The target was the phage gp6-like head-tail connector protein from Brucellaceae.

Target sequence: MSLSRRRASTVAVDLDRLKRHLRIEFDDEDTELEGYLAAAQGSALRYMNRDTVPAGAEAEVDAAVLLIAGDLYENRERQSTAELFENRSARWLLDPYRLLRI

Starting nanobody, numbered sequentially: EVQLVESGGGVVQPGGSLRLSCAASGFTSDNYRMYWYRQAAGIERELIASINSADTTNYVDSVKGRFTISRDNSENTMYLQMNSLRAEDTGLYYCASLEISFSGGVSVNDYWGQGTLVTVSS

Predicted starting complex, target first:
Amino acid sequence: MSLSRRRASTVAVDLDRLKRHLRIEFDDEDTELEGYLAAAQGSALRYMNRDTVPAGAEAEVDAAVLLIAGDLYENRERQSTAELFENRSARWLLDPYRLLRI
Amino acid sequence: EVQLVESGGGVVQPGGSLRLSCAASGFTSDNYRMYWYRQAAGIERELIASINSADTTNYVDSVKGRFTISRDNSENTMYLQMNSLRAEDTGLYYCASLEISFSGGVSVNDYWGQGTLVTVSS
Repeated sequence: MSLSRRRASTVAVDLDRLKRHLRIEFDDEDTELEGYLAAAQGSALRYMNRDTVPAGAEAEVDAAVLLIAGDLYENRERQSTAELFENRSARWLLDPYRLLRI
Repeated sequence: EVQLVESGGGVVQPGGSLRLSCAASGFTSDNYRMYWYRQAAGIERELIASINSADTTNYVDSVKGRFTISRDNSENTMYLQMNSLRAEDTGLYYCASLEISFSGGVSVNDYWGQGTLVTVSS
């Protein structure tokens, strides 16, 4: 069993965790799901204005990435011209870690 | 059911100190973040401090160095130690939380206390 495909400085959410979150049992969407994970990780880091997950925030960032990736998957057929659907819970999880003076 | 109960508010002179408490019960997960918000009359509620399950803390600039958030897990209680109080610190102080569950997937639930009043006046 693969425990992780990610290094210590990145988000610890892997494909198996996303599939469990979405209740997906088959492998035929794996490439698309990896894309949603990468997009969600990028969105969380951009929202915080950071290159890496801050120490001590791992659980909050993991939860936010799962929520964002899940939104991308669930809205894949109904995507608007906006790139990402804003998730209030994800924002609340990440807000304390934002670098606000950029 | 999750309950948050604030206490410790009161009247204090400028330069004084108060310690607020938020007693929490009913969480089903160890992954939760606790917050203090305040609301002065006629102003929107503002986040002033937070602490997560790993004891990582954050503060708004206006209270840094004066306020300290802490948590006592053995009593399920969060504290806000407020020193060097100023008139502009007057307001209703709320305890709030986000609870994170990773069972099967992720869910996030928010909870709020009733507020405790702090008045800083000479």

All structures, and all gains, losses and neutral effects, were computed rather than measured.

Round 1 made R33K in the binder's CDR1, which was predicted to compromise binding severely. R33 had formed a salt bridge with target E60, packed against P96 and Y97, and hydrogen-bonded to Y97. Lysine kept the positive charge, but the variant could not be placed reliably on the target, leaving the cause unclear.

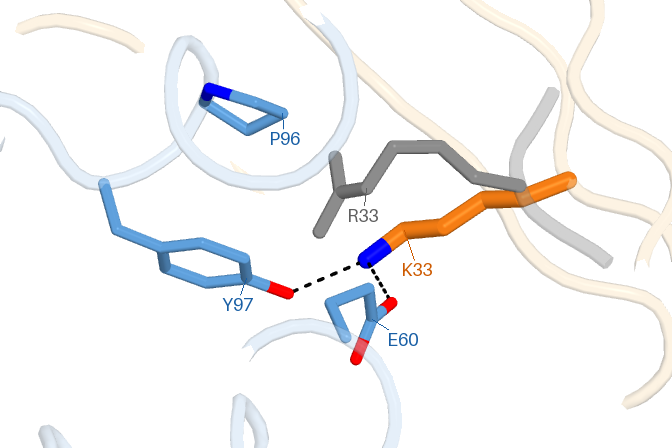
R33K beside target E60, P96 and Y97, with the old side chain gray, the new one orange and target residues blue. In every panel, a dashed line is a polar contact in that particular model; the text counts only contacts that most of the models share.

In round 2, D110P in CDR3 was expected to leave the binder better able to bind. Both aspartate and proline packed against target W92. Proline may have offered the indole ring a more suitable nonpolar neighbour, or stiffened the loop. The substitution was carried forward.

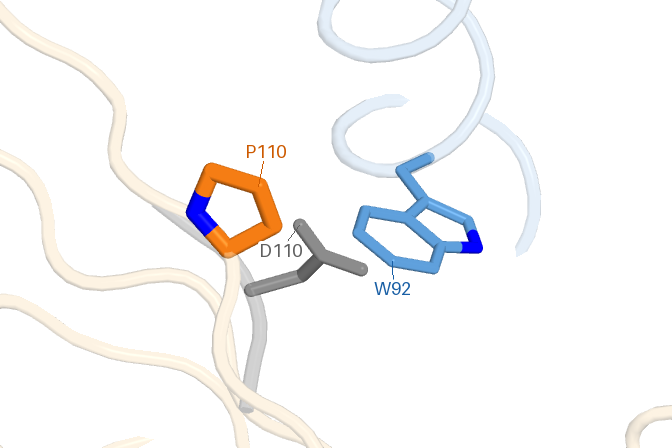
D110P beside target W92.

Round 3 added R33I+N58W, and predicted binding was about the same. Isoleucine lay against target E60 but gave up arginine's salt bridge and its contacts with P96 and Y97. In CDR2, tryptophan preserved asparagine's packing against target P96 and the hydrogen bond to its backbone, while binder T56 gained a bond to the backbone of target G56. The two effects could not be separated, and neither substitution was kept.

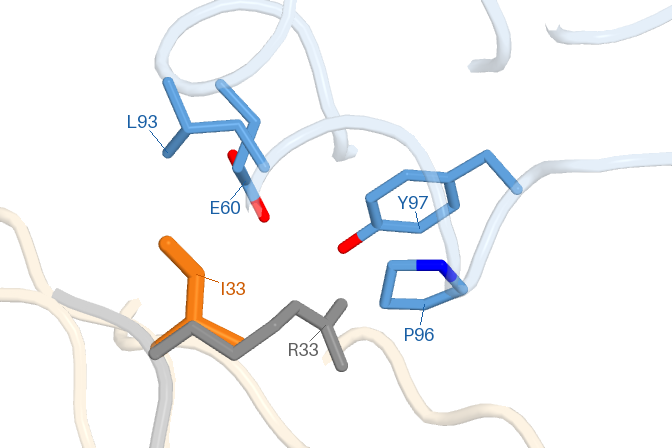
R33I with target E60, L93, P96 and Y97.

Following V108S in round 4, modelled binding was greatly reduced. This CDR3 valine had rested against target L67 and S89, and the serine variant found no dependable binding position. A smaller, polar side chain probably could not replace valine's nonpolar packing.

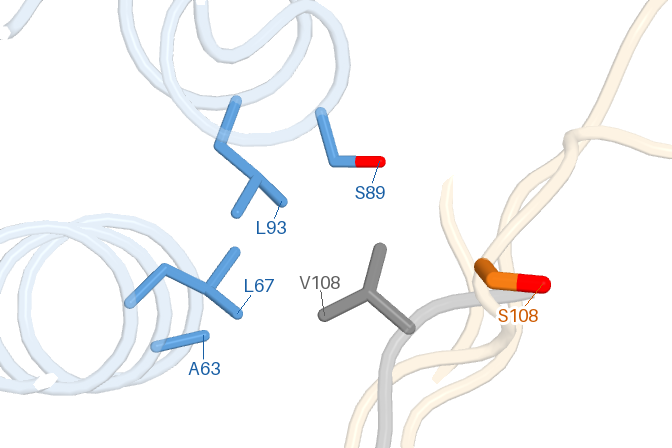
V108S overlaid on the earlier design's pose, with target A63, L67, S89 and L93.

Round 5 tried G105L in CDR3, which was computed to weaken binding sharply. Glycine had only grazed target R20 and H21, and the leucine complex was too uncertain to interpret. A branched hydrophobic group may have been ill-suited to these polar neighbours.

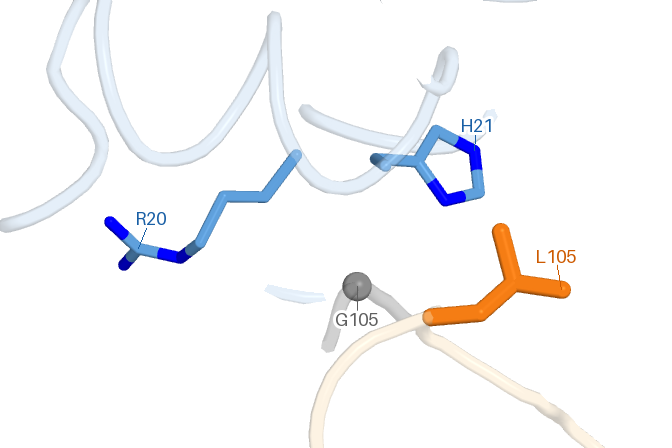
G105L near target R20 and H21.

The R33T variant of round 6 was expected to bind about as well as the best design so far. Threonine replaced arginine's contacts with a hydrogen bond to target E60. Meanwhile, binder Y35 and S50 settled against target P96, and binder T56 bonded to the backbone of target G56, perhaps offsetting the lost salt bridge. R33 stayed.

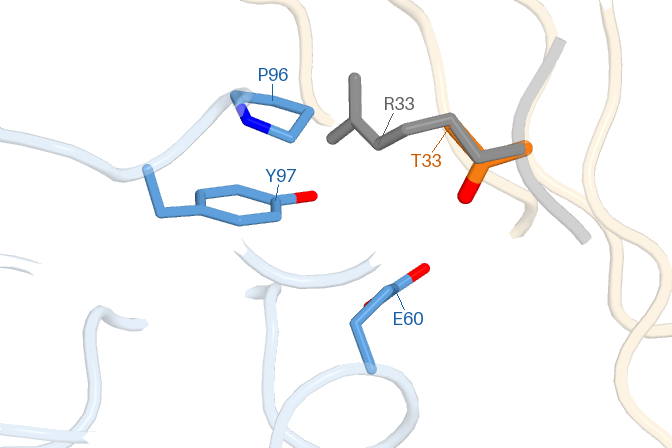
R33T with target E60, P96 and Y97.

Round 7 introduced F102E in CDR3, making predicted binding weaker. Phenylalanine had covered target A59, D62, A63 and L66, a largely nonpolar helical patch. Glutamate instead formed a salt bridge with target R17, while binder I100 and V106 lost their packing against target E60 and H21, respectively. The new charge pair apparently did not repay the lost packing.

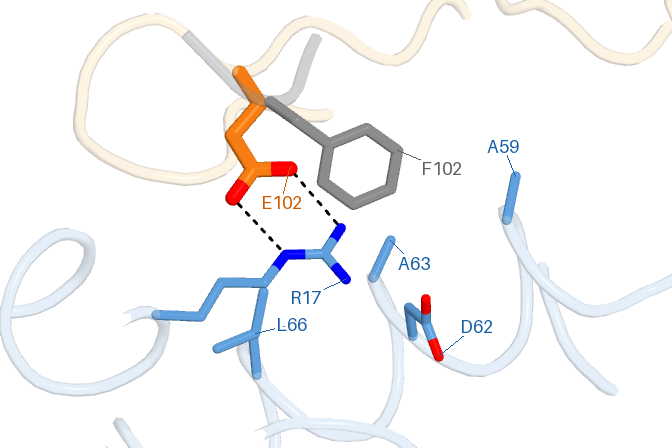
F102E among target R17, A59, D62, A63 and L66.

After V106Q in round 8, computed binding fell steeply. This CDR3 valine had nestled among target H21, A63, L66 and L67, with its backbone hydrogen-bonded to H21. No trustworthy arrangement emerged for glutamine, which was probably too long and polar for this mostly hydrophobic spot.

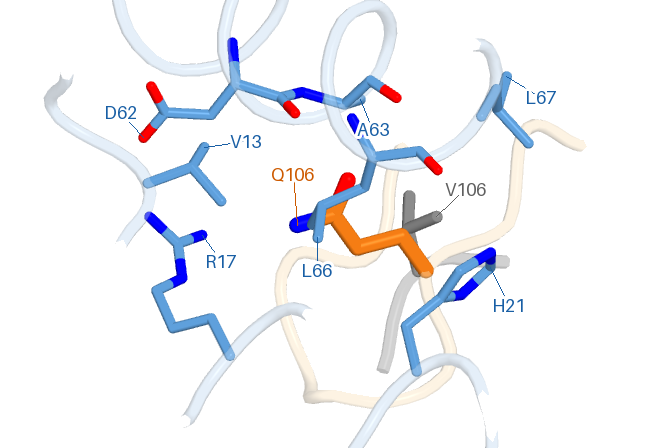
V106Q overlaid on the earlier design's pose, with nearby target residues including H21, A63, L66 and L67.

Round 9 tested F102Y, which was predicted to impair binding. Where phenylalanine had packed against the helix, tyrosine only brushed target R17, A59, A63 and L66, although binder T56 gained contact with target G56. Together with F102E, this suggested that the patch preferred a wholly nonpolar side chain, with even an added hydroxyl disturbing the fit.

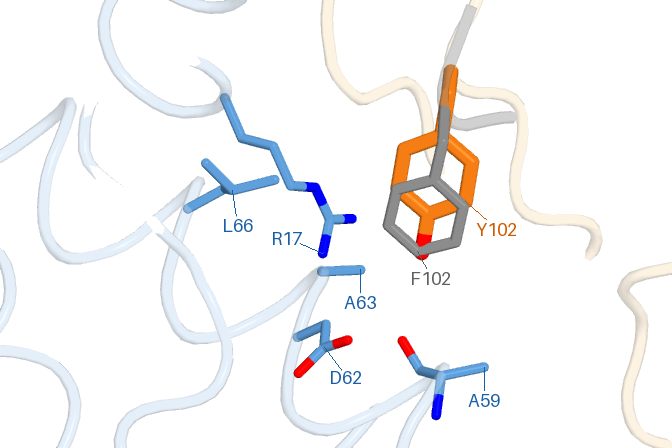
F102Y among target R17, A59, D62, A63 and L66.

In round 10, S50N+L98G was expected to leave the binder much less able to bind. S50 in CDR2 had scarcely reached target P96, whereas L98 in CDR3 had packed against target W92 and L93. The variant had no reliable placement. Removing leucine's hydrophobic side chain was a plausible cause, but neither substitution was tested alone.

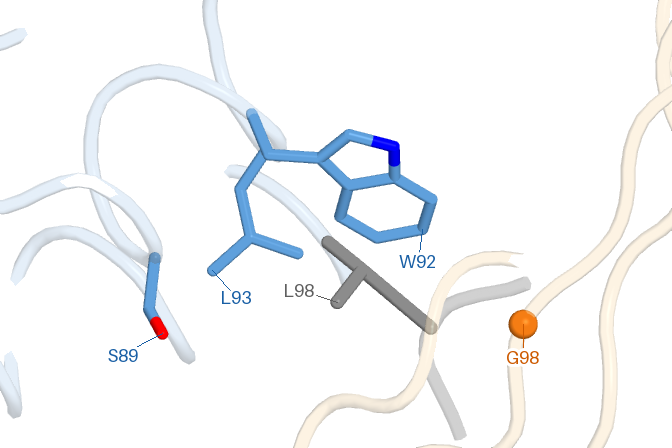
L98G with target S89, W92 and L93.

Round 11 made R33N, and predicted binding was little different. Of arginine's contacts, asparagine retained only the packing against target E60. Binder L47 and S50 gained contact with target P96, and binder T56 bonded to the backbone of target G56. In exchange, binder I100 withdrew from target E60, and binder F102 from target D62 and L66. These shifts seemed to cancel, and the substitution was not adopted.

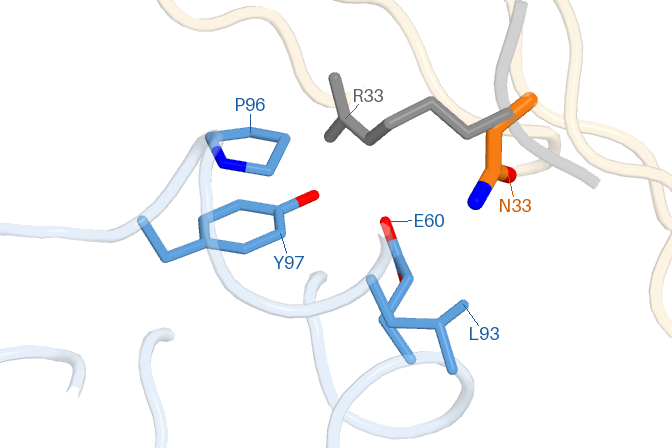
R33N with target E60, L93, P96 and Y97.

Following S50R in round 12, modelled binding was much reduced. The small serine had made only glancing contact with target P96. A long, charged arginine may have crowded that part of the interface, though there was no dependable structure to show it.

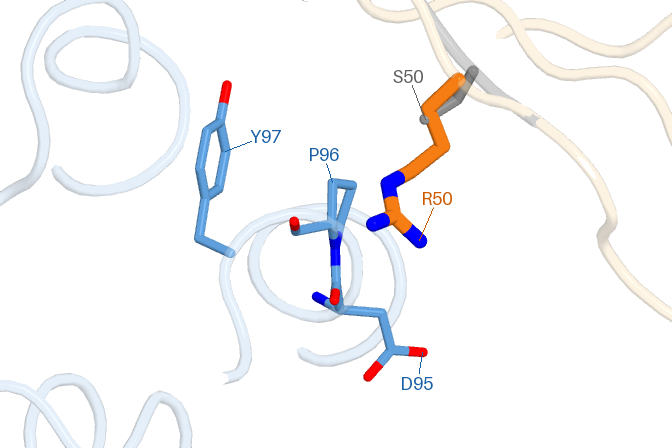
S50R overlaid on the earlier design's pose, with target D95, P96 and Y97.

Round 13 tried R33W, which was computed to compromise binding badly. Tryptophan lay against target A59 and E60, without the salt bridge or the bond to Y97. Binder Y35 and L47 gained packing around target P96, but binder I100 lost target E60, and binder F102 lost target A59 and D62. Since threonine and asparagine had managed without the salt bridge, the bulky ring unsettling CDR3 was a possible explanation. It was an incomplete one, because R33N had shed similar contacts at little cost.

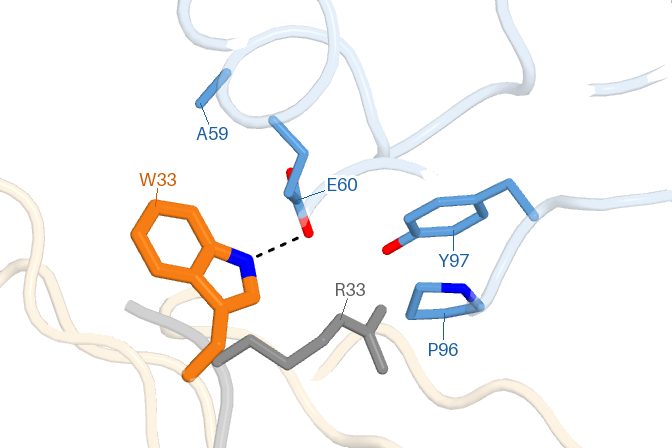
R33W with target A59, E60, P96 and Y97.

In round 14, F102V+G104P was predicted to leave the binder far less able to bind. F102 had spanned target A59, D62, A63 and L66, while G104, further along CDR3, had only skimmed target R20 and H21. The variant's position on the target was uncertain. Valine may have been too short to cover the patch, or proline may have distorted the loop, but the pair could not be disentangled.

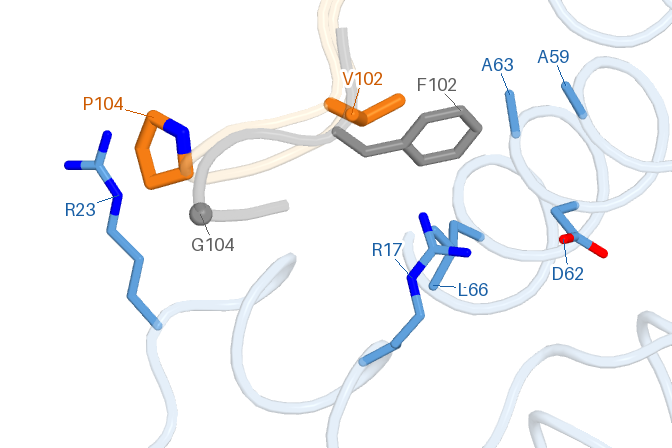
F102V+G104P with target R17, R23, A59, D62, A63 and L66.

Round 15 introduced N31I, which made little difference to expected binding. Both residues at this CDR1 position packed against target A59, suggesting a contact fairly indifferent to polarity. N31 was retained.

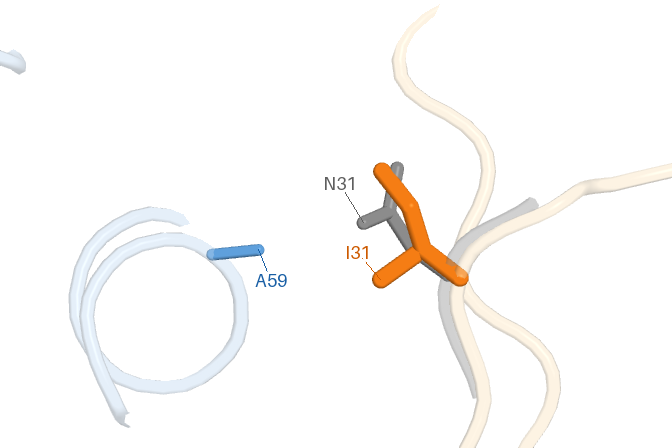
N31I beside target A59.

Following A54R+T56S in round 16, modelled binding was enhanced. Both positions lay in CDR2. Arginine, like alanine before it, hardly reached target G56. At binder position 56, threonine's packing against target Y97 gave way to a hydrogen bond from serine to the same tyrosine. That polar pairing may have helped, but neither substitution was tried alone, so neither could take the credit. Both were carried forward alongside D110P.

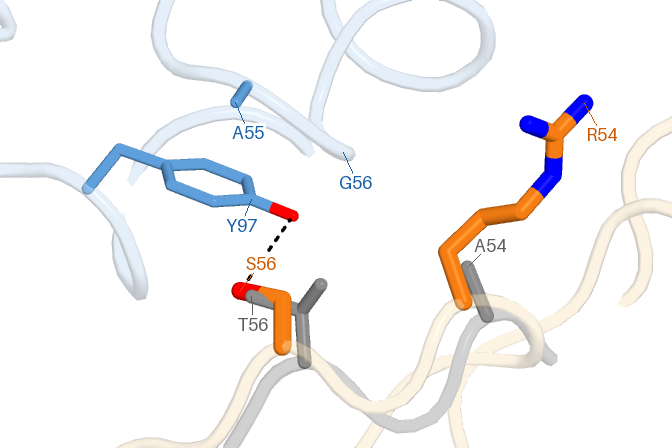
A54R+T56S with target A55, G56 and Y97.

Round 17 made G105Q in CDR3, which was predicted to boost binding. Glycine had grazed target H21, and glutamine made only light contact with target R20, H21 and R23. The clearer changes lay elsewhere: the backbones of binder F102 and G104 gained hydrogen bonds to target R17, and binder N52 gained packing against target E60. Unlike leucine in round 5, a polar amide may have suited these surroundings and let the loop settle against target R17. The substitution was kept.

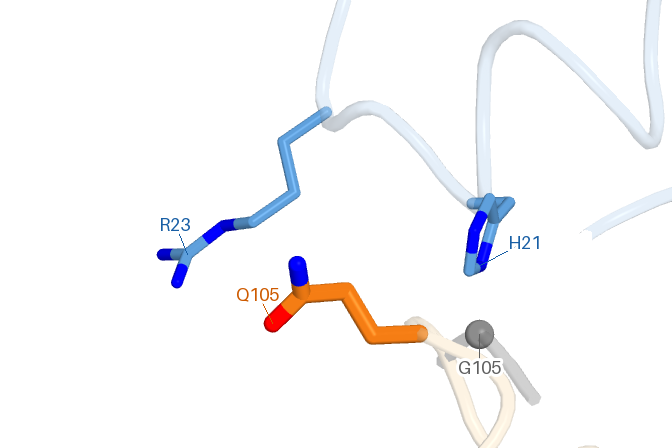
G105Q near target H21 and R23.

The best design overall carried A54R+T56S+G105Q+D110P. It was predicted to bind far better than the starting nanobody, with moderate confidence in the modelled interface.

Final sequence: EVQLVESGGGVVQPGGSLRLSCAASGFTSDNYRMYWYRQAAGIERELIASINSRDSTNYVDSVKGRFTISRDNSENTMYLQMNSLRAEDTGLYYCASLEISFSGQVSVNPYWGQGTLVTVSS

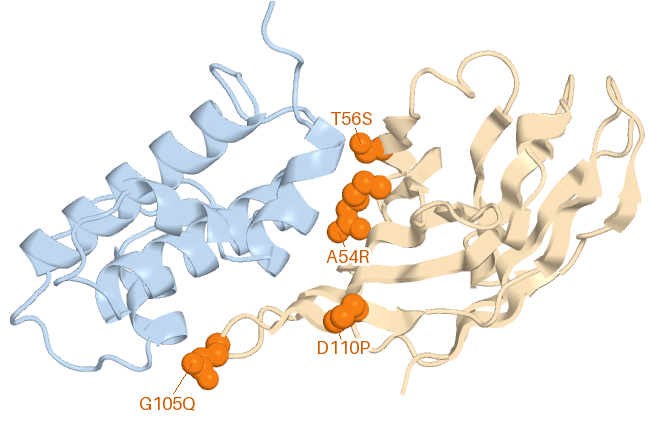
The whole final complex, with the target pale blue, the binder pale orange and the side chains of A54R+T56S+G105Q+D110P as orange spheres.

Taken together, the predictions favoured a nonpolar CDR3 face against the target's helices. They preferred phenylalanine at binder position 102, over target A59, A63 and L66, and valines at 106 and 108, between target H21 and L93. Every more polar replacement at these three positions lowered predicted binding, even one that gained a salt bridge. Binder L98 and I100 extended this face to target W92 and L93, though neither was probed alone, and proline was preferred to aspartate at 110.

Around that core, the predictions favoured polar residues in the binder: glutamine rather than leucine at 105, and serine at 56, bonded to target Y97, together with arginine at 54. Binder N52 and N58 supplied hydrogen bonds to the target's backbone. Arginine at binder position 33 paired with target E60, but threonine and asparagine served about as well. The changes to avoid there were lysine and tryptophan, and elsewhere arginine at 50 and the pairs S50N+L98G and F102V+G104P.